# Fitting a nanobody to an anti-sigma factor antagonist

How does a binder cover a greasy patch that has charges around its rim? Nonpolar side chains gain from escaping water, while polar groups need new partners when they are buried. This site, formed by helices and nearby loops on an anti-sigma factor antagonist from unclassified Candidatus Omnitrophota, makes both demands.

Target, possibly one domain of the protein: MKIRQSDINGIKVLDVEGDVNMDNSQELRAVLKQLVKDGVKKLLVDLSGSNYIDSSCLATFIEMRKKMNEIDGNIYISSVSGKVKGIFEVSKVDTLFKIFSSKKEALEQI

Starting nanobody: EVQLVESGGGLVQAGGSLRLSCVASGINVGNSLLAWYRQPPGNERDWVATILGEYTLYADSVKGRFTVSRDNAKNTLYLQMNSLEPEDTATYYCWDLDSEIWGQGTLVTVSS

Predicted structure:
């Protein structure tokens, strides 16, 4: 798994490449926790480079949603497709997040 | 190998309560995304509730009546069903996201 960070129009963007599972979700969790410590209030996680996530990834997103809300920030998700989209939908975790079809759409609306 | 075994189903009068159990092996219920589904006779499986960590979600049809919980020491998922209605009659299944394994189900019949 590779994570790339950028700042676009006041939005912190994380581009996640590769699958996110129990073996590597701690790396993603560490990055997200640091962003909360840094006071990031608008966070977009783009999953276009990811073909699979598991419950450890979903748990990380839910934890970060709670932490972002505590600092009056928001975490957004973009570009879920294929199996990743199915995982969000069958778990019903998709009901907790604003999910955009693409990074571009997300950046236009945040 | 992941296995999920439901129990606690039975016949109950409308307005009554039941507590279902799902005993897991091969996963840790404390770290898993687990769900309850139900299949009414002659119908498709419908989602009932999801639990992941301290987070819980419920279908609108069961909110306020059903509570999902777990006991990590027993590696067991529970569904407490109160104020049961005849429409709650179904085979209830537990499901694990990561393994995609279903239990064999436990039948709940609610009589009017």
């Amino acid at each position: 798994m590779k994570i790339r960070q950028s700042d676009i129009n006041g939005i912190k963007v994380l581009d996640v490449e590769g699958d996110v599972n129990m073996d590597n979700s701690q790396e993603l969790r560490a990055v997200l926790k640091q962003l909360v410590k840094d006071g990031v209030k608008k966070l977009l996680v783009d999953l276009s480079g990811s073909n699979y996530i598991d419950s450890s990834c979903l748990a990380t997103f839910i934890e970060m949603r709670k932490k972002m809300n505590e600092i009056d920030g928001n975490i957004y998700i973009s570009s879920v497709s294929g199996k990743v989209k199915g995982i969000f939908e069958v778990s019903k975790v998709d009901t907790l997040f604003k999910i955009f079809s693409s990074k571009k759409e997300a950046l236009e609306q945040i | 190998e992941v296995q999920l075994v439901e129990s606690g189903g039975g016949l109950v009068q409308a307005g009554g309560s039941l507590r279902l159990s799902c005993v897991a092996s091969g996963i840790n219920v404390g770290n898993s995304l687990l769900a309850w589904y139900r299949q009414p006779p002659g119908n498709e499986r419908d989602w009932v509730a999801t639990i992941l960590g301290e987070y819980t979600l419920y279908a609108d049809s069961v909110k306020g009546r059903f509570t999902v919980s777990r006991d990590n020491a027993k590696n067991t998922l529970y569904l407490q069903m109160n104020s049961l209605e005849p429409e709650d009659t179904a085979t209830y299944y537990c499901w694990d996201l990561d393994s995609e394994i279903w239990g064999q189900g436990t039948l709940v019949t609610v009589s009017s």

All structures and binding effects here come from computation, and none from measurement. Numbering runs sequentially along each chain, without an antibody scheme. Residues belong to the binder unless identified as the target's.

At the start, CDR2 covers target Leu58, Ala59, Ile62 and Leu96. CDR3 meets target Ser55, Ile87 and Val90, and its Glu100 forms a salt bridge with target Lys83. Each mutant is made from, and compared with, the best design so far.

## 1. Positions 52 and 57

Q: What happens with aspartate in place of Leu52 and valine in place of Leu57?

A: The mutant ranks far lower. Leu52 rests against target Leu58 and Ala59, and Leu57 against target Lys92, but the mutant cannot be placed reliably. Burying a carboxylate against nonpolar residues is a plausible cost, though valine may contribute.

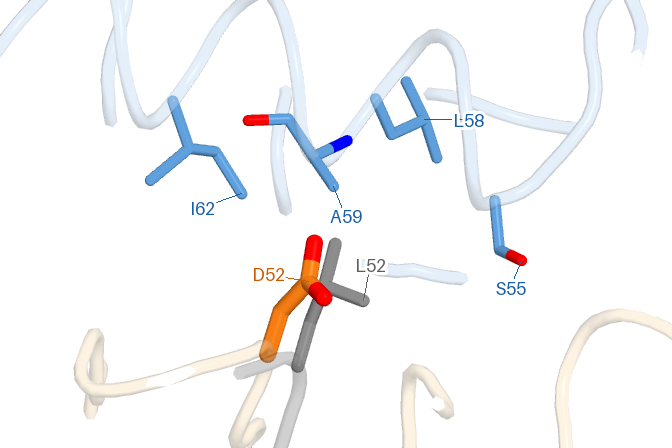
Aspartate in place of Leu52 near target Leu58 and Ala59, with the old side chain gray, the new one orange and target residues blue. In every panel, a dashed line is a polar contact in that particular model; the text goes by what most predictions agree on, which may be fewer bonds.

## 2. Positions 52 and 98

Q: How about phenylalanine in place of Leu52 and arginine in place of Asp98?

A: Predicted affinity decreases sharply. Asp98 hydrogen-bonds to both the backbone and side chain of target Ser55, despite the like charge of target Asp54 nearby. Arginine might suit that charge, but both replacements add bulk, and no dependable complex emerges.

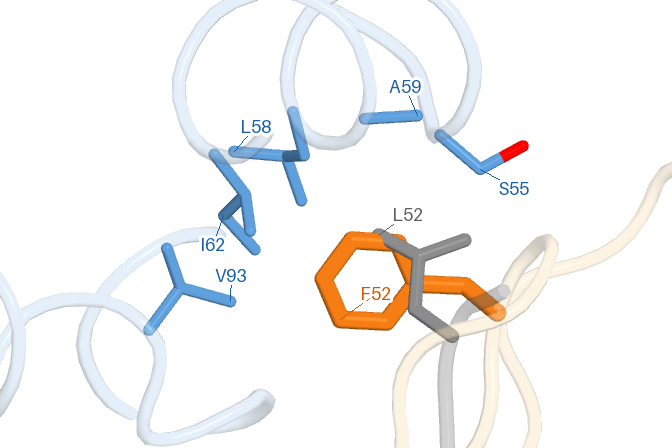
Phenylalanine in place of Leu52, with target Leu58, Ala59 and Ile62.

## 3. Positions 57 and 98

Q: What follows from proline in place of Leu57 and glutamate in place of Asp98?

A: This mutant is less likely to bind, by the model. Its position on the target is uncertain. Proline constrains the backbone beside target Lys92, and glutamate's extra carbon could misalign the bonds to target Ser55.

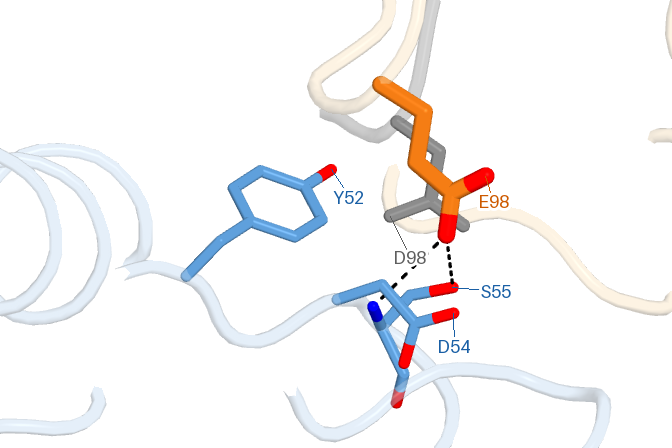
Glutamate in place of Asp98, with target Tyr52, Asp54 and Ser55.

## 4. Positions 31 and 55

Q: Suppose we put leucine in place of Asn31 and phenylalanine in place of Tyr55?

A: The modelled interaction gets stronger, and both replacements carry forward. Position 31 only grazes target Ser55, before and after. Tyr55 lies against target Ile62 and Leu96, while Phe55 here retains just Ile62. Shedding a hydroxyl may suit this nonpolar surface, but the contacts show no obvious gain.

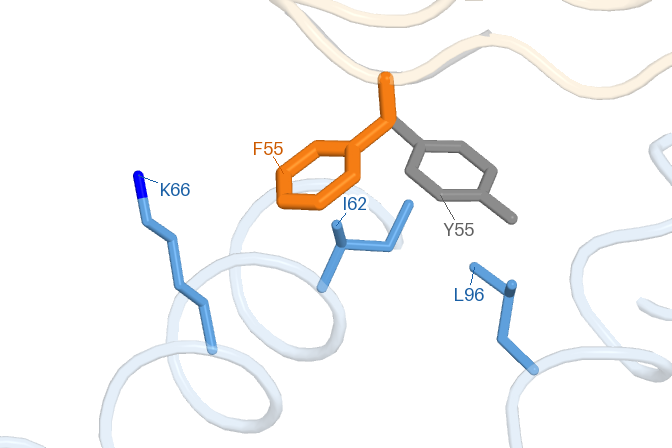
Phenylalanine in place of Tyr55, with target Ile62, Lys66 and Leu96.

## 5. Positions 33 and 50

Q: What do valine in place of Leu33 and isoleucine in place of Thr50 do?

A: They are predicted to weaken binding greatly. Both original residues meet target Ser91, Leu33 by packing and Thr50 through a hydrogen bond to its backbone. Valine has less reach and isoleucine lacks a hydroxyl, though without a trustworthy pose neither can be singled out.

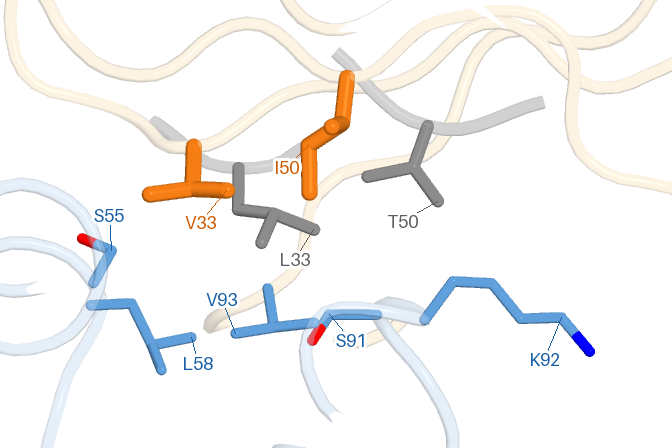
Valine in place of Leu33 and isoleucine in place of Thr50, with target Leu58, Ser91 and Lys92.

## 6. Positions 57 and 97

Q: How does the binder fare with lysine in place of Leu57 and arginine in place of Leu97?

A: It ranks lower. Lys57 keeps the contact with target Lys92 and adds Thr95, Arg97 keeps target Ile87 and adds Leu58, and Phe55 reaches target Val93. However, Glu100 loses its salt bridge. That loss, or arginine's charge among nonpolar residues, may outweigh the added contacts.

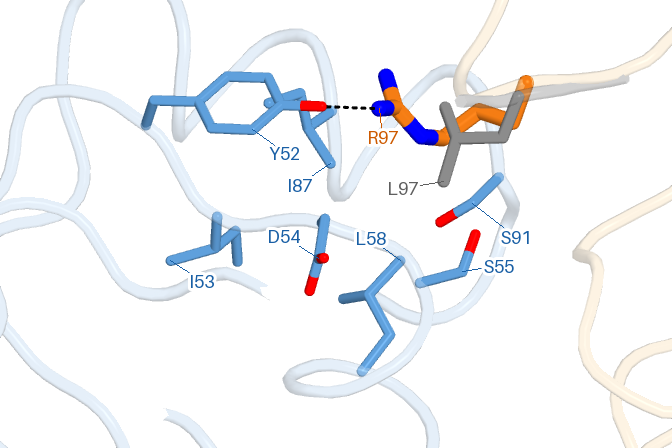
Arginine in place of Leu97, with target Asp54, Leu58 and Ile87.

## 7. Positions 32 and 52

Q: What about aspartate in place of Ser32 and valine in place of Leu52?

A: Predicted affinity increases, making this the best design so far. Like the serine, Asp32 only brushes target Ser55. The shorter Val52 keeps target Ala59 but gives up Leu58. These contacts do not explain the improvement.

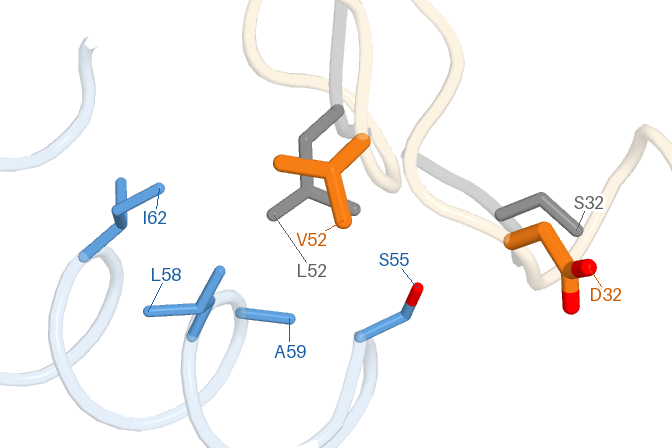
Valine in place of Leu52 and aspartate in place of Ser32, with target Ser55, Leu58 and Ala59.

## 8. Positions 55 and 97

Q: What comes of leucine in place of Phe55 and proline in place of Leu97?

A: The modelled interaction gets much weaker. In the best design so far, Phe55 covers target Ile62 and Leu96, and Leu97 meets target Ile87. The mutant has no reliable binding position, perhaps because it shrinks both hydrophobic side chains and constrains CDR3.

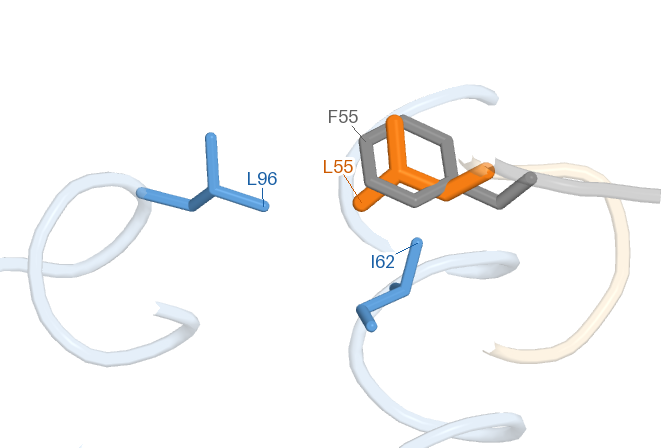
Leucine in place of Phe55, with target Ile62 and Leu96.

## 9. Positions 32 and 98

Q: And leucine in place of Asp32, with glutamate in place of Asp98?

A: This pair ranks far lower. Position 32 remains peripheral. Glu98 keeps the bond to the backbone of target Ser55 and gains one to target Tyr52, but loses the packing and side-chain bond at Ser55 while staying near target Asp54. New contacts from Thr50 and Leu57 do not compensate, so aspartate's short reach may matter at 98.

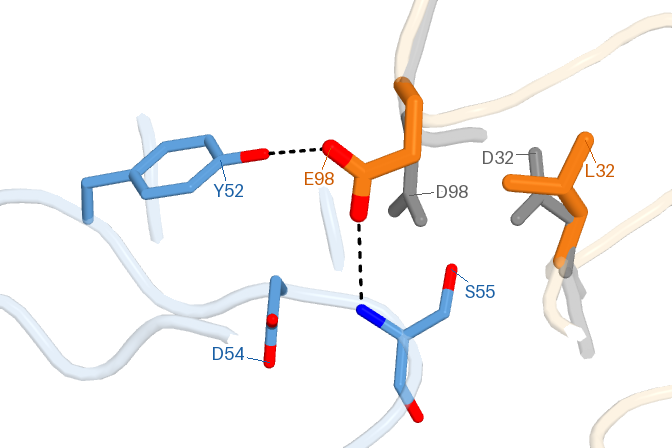
Glutamate in place of Asp98 and leucine in place of Asp32, with target Tyr52, Asp54 and Ser55.

## 10. Positions 31 and 55

Q: What is the effect of glycine in place of Leu31 and tryptophan in place of Phe55?

A: Predicted affinity decreases. Leu31 by now touches target Met22, a contact glycine loses. Trp55 keeps target Ile62 but trades Leu96 for the charged Glu63 and Lys66, while Leu57 gains target Val93. Both replacements give up a nonpolar partner, which may be the cost.

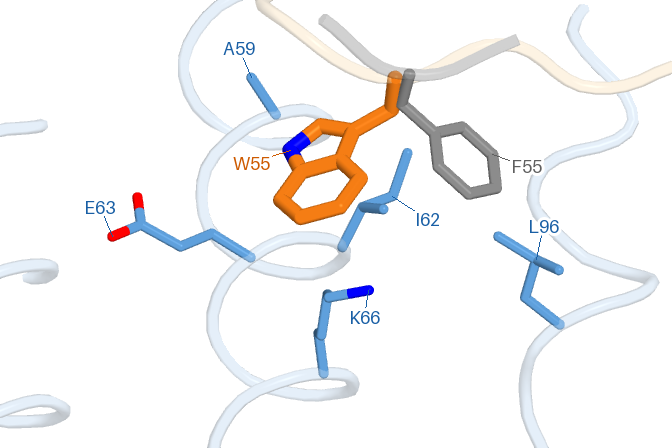
Tryptophan in place of Phe55, with target Ile62, Glu63, Lys66 and Leu96.

## 11. Positions 52 and 55

Q: Where do phenylalanine in place of Val52 and tyrosine in place of Phe55 leave us?

A: The mutant is far less likely to bind, by the model. No convincing complex forms. The starting design accommodates Tyr55, so suspicion falls more on the ring at 52, which may be too large for valine's spot against target Ala59.

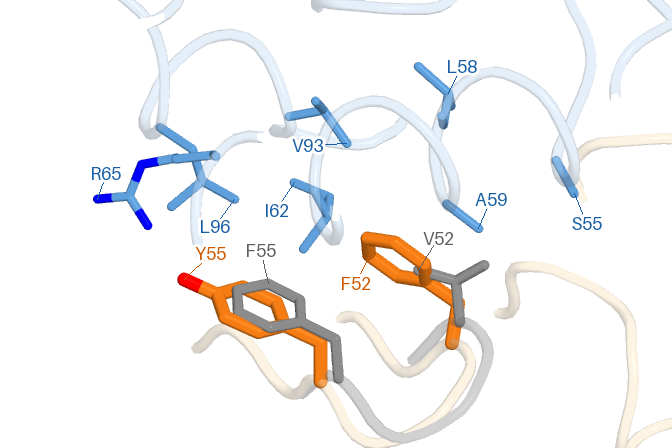
Phenylalanine in place of Val52 and tyrosine in place of Phe55, with target Ala59, Ile62 and Leu96.

## 12. Positions 50 and 57

Q: What changes with glutamine in place of Thr50 and isoleucine in place of Leu57?

A: Predicted affinity drops steeply. Gln50 preserves the hydrogen bond to the backbone of target Ser91 and adds packing against Ser91 and Lys92. Ile57 keeps target Lys92 but loses the contact Leu57 now has with target Leu96. So small a loss does not readily explain so large a fall.

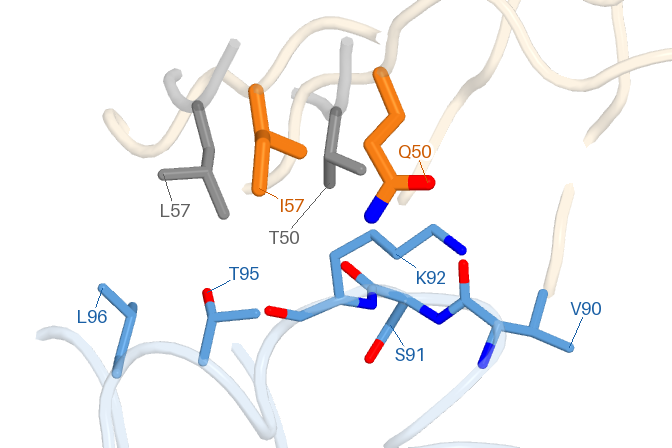
Isoleucine in place of Leu57 and glutamine in place of Thr50, with target Ser91, Lys92 and Leu96.

## 13. Positions 33 and 97

Q: How do tyrosine in place of Leu33 and isoleucine in place of Leu97 compare?

A: They rank far lower. Leu33 now nestles among target Ser55, Leu58 and Ser91, with its backbone hydrogen-bonded to Ser55. Tyrosine could crowd that space, and isoleucine's branching could alter the fit at target Ile87, but the pose is too uncertain to tell.

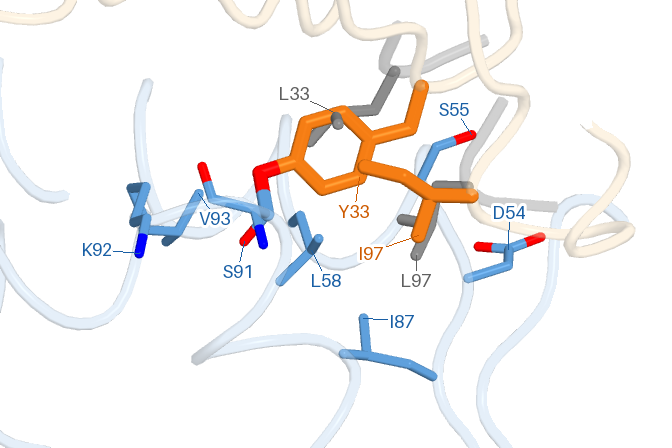
Tyrosine in place of Leu33 and isoleucine in place of Leu97, with target Ser55, Leu58, Ile87 and Ser91.

## 14. Positions 31 and 98

Q: What if we put methionine in place of Leu31 and tyrosine in place of Asp98?

A: The modelled interaction weakens considerably. Met31 keeps target Met22, and both its backbone and Asp32 gain hydrogen bonds to target Ser55. Tyr98, though, makes no lasting contact with the target. Aspartate's bonds to target Ser55 seem to be worth more than relief from repulsion by target Asp54.

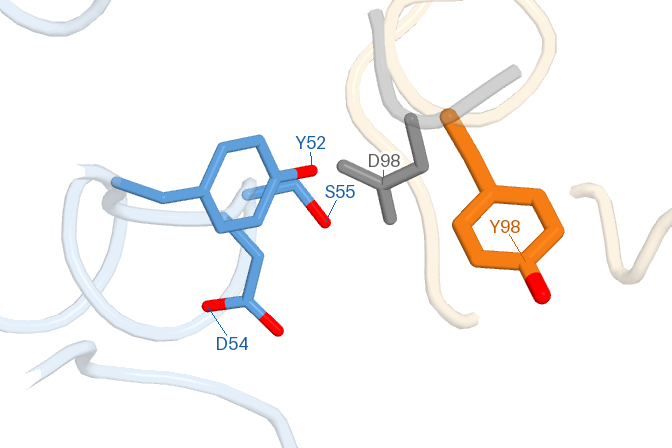
Tyrosine in place of Asp98, with target Tyr52, Asp54 and Ser55.

## 15. Positions 30 and 97

Q: What results from serine in place of Gly30 and phenylalanine in place of Leu97?

A: The pair is predicted to weaken binding substantially. Neither residue at 30 engages the target steadily. Phe97 extends beyond target Ile87 to Asp54, Ser55 and Leu58, but the Glu100 salt bridge disappears, as it does with Arg97. A larger side chain here may displace CDR3.

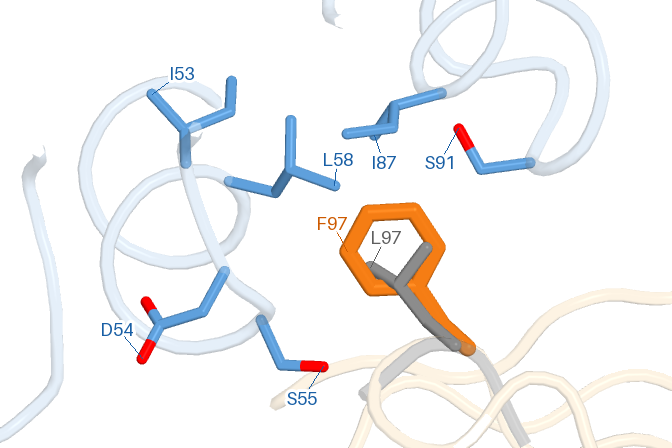
Phenylalanine in place of Leu97, with target Asp54, Ser55, Leu58 and Ile87.

## 16. Positions 32 and 55

Q: How about tyrosine in place of Asp32 and isoleucine in place of Phe55?

A: The mutant ranks lower. Tyr32 reaches target Met22, Val52 gains target Ile62, and binder Glu54 forms a salt bridge with target Lys66. Yet Ile55 keeps only target Ile62, losing Leu96, and Leu33 loses its backbone bond to target Ser55. Those losses may outweigh the gains.

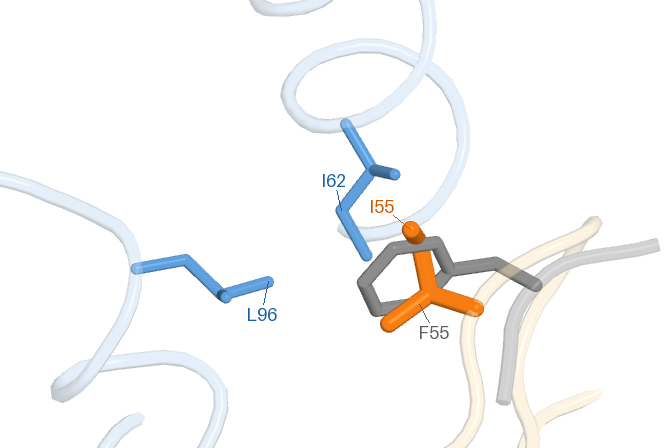
Isoleucine in place of Phe55, with target Ile62 and Leu96.

## 17. Positions 33 and 52

Q: What happens with lysine in place of Leu33 and tyrosine in place of Val52?

A: Binding becomes much less likely, by the model. The mutant finds no dependable position. Lysine would bring charge toward target Leu58, and tyrosine would put another ring against target Ala59, so either could disrupt the fit.

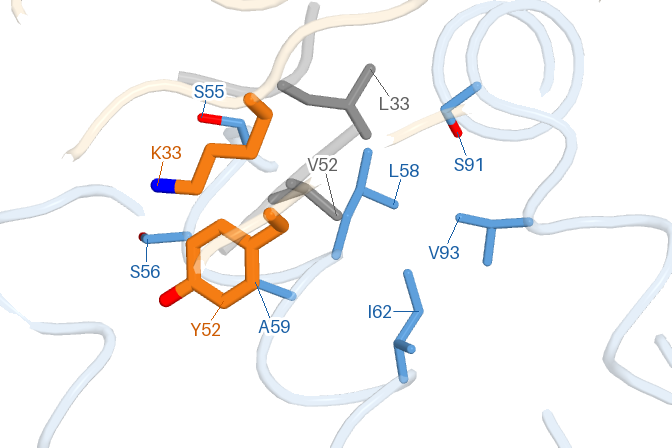
Tyrosine in place of Val52 and lysine in place of Leu33, with target Leu58, Ala59 and Ser91.

## 18. Positions 52 and 57

Q: What follows from leucine in place of Val52 and lysine in place of Leu57?

A: Predicted affinity increases greatly, and both replacements are kept. Leu52 regains target Leu58 alongside Ala59. Lys57 keeps target Lys92 and trades Leu96 for Thr95, while Phe55 gains target Val93. Tyr37 and Thr50 lose their hydrogen bonds to the backbone of target Val90 and Ser91, apparently an affordable price for fuller nonpolar packing.

Neither replacement can take sole credit. Lys57 also appears in mutant 6, which suggests that Arg97 is the liability there, although position 32 differs too.

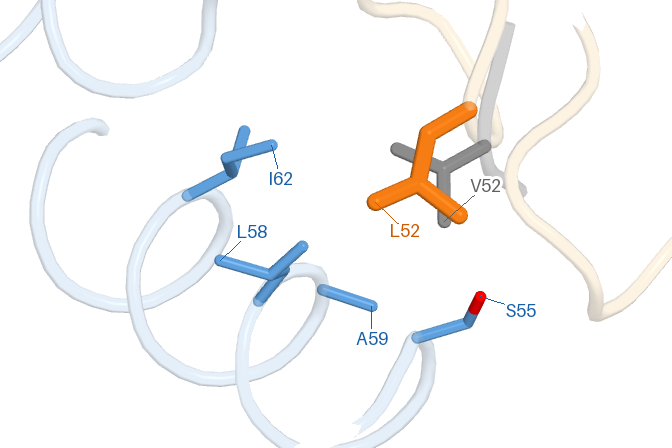
Leucine in place of Val52, with target Leu58, Ala59 and Ile62.

## 19. Positions 33 and 57

Q: What do isoleucine in place of Leu33 and arginine in place of Lys57 do?

A: The modelled interaction gets weaker. Ile33 keeps the backbone bond to target Ser55 and the contact with Ser91, and adds packing against Ser55 and Leu58. Arg57 stays against target Lys92 and swaps packing against Thr95 for a hydrogen bond. The contacts offer no clear reason for the decline.

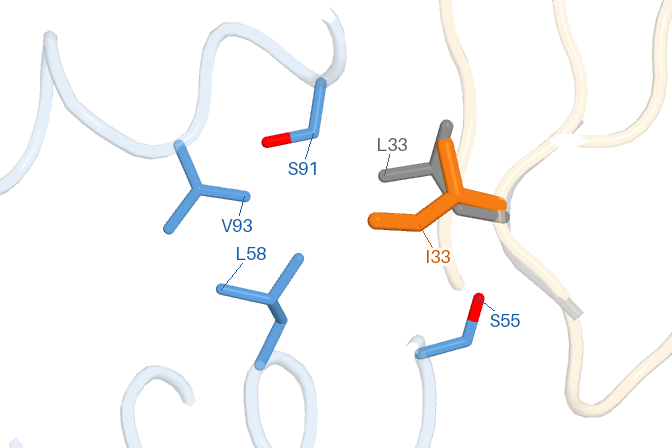
Isoleucine in place of Leu33, with target Ser55, Leu58 and Ser91.

## The resulting design

Mutant 18 is the best overall and ranks far higher than the start, with a confidently predicted interface. It carries leucine in place of Asn31, aspartate in place of Ser32, phenylalanine in place of Tyr55 and lysine in place of Leu57.

Final sequence: EVQLVESGGGLVQAGGSLRLSCVASGINVGLDLLAWYRQPPGNERDWVATILGEFTKYADSVKGRFTVSRDNAKNTLYLQMNSLEPEDTATYYCWDLDSEIWGQGTLVTVSS

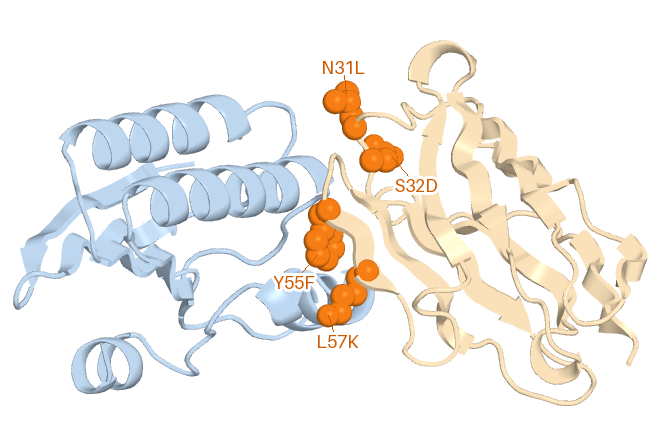
The whole final complex, with the target pale blue, the binder pale orange and side chains that differ from the start as orange spheres.

## What this target wants

The predictions favor a hydrophobic center with side chains of the right size. Position 52 suits leucine against target Leu58 and Ala59, and tolerates valine. Phe55 covers target Ile62, Lys92, Val93 and Leu96. Leucines at 33 and 97 meet target Ser91 and Ile87, supported by Trp47 against target Lys92 and Trp95 against target Val90.

Around that center, they favor a short carboxylate at 98 for target Ser55, Glu100 paired with target Lys83, and lysine at 57 lying along target Lys92 and Thr95. Leu31 and Asp32 travel with improvements, but their roles remain unclear.

Because replacements come in pairs, the cautions are inferences. The predictions disfavor rings or charge at 33 and 52, larger residues at 50, 97 and 98, tryptophan or aliphatic side chains at 55, and proline at 57 or 97. Added contacts alone are a poor guide, since several mutants gain them and still rank lower.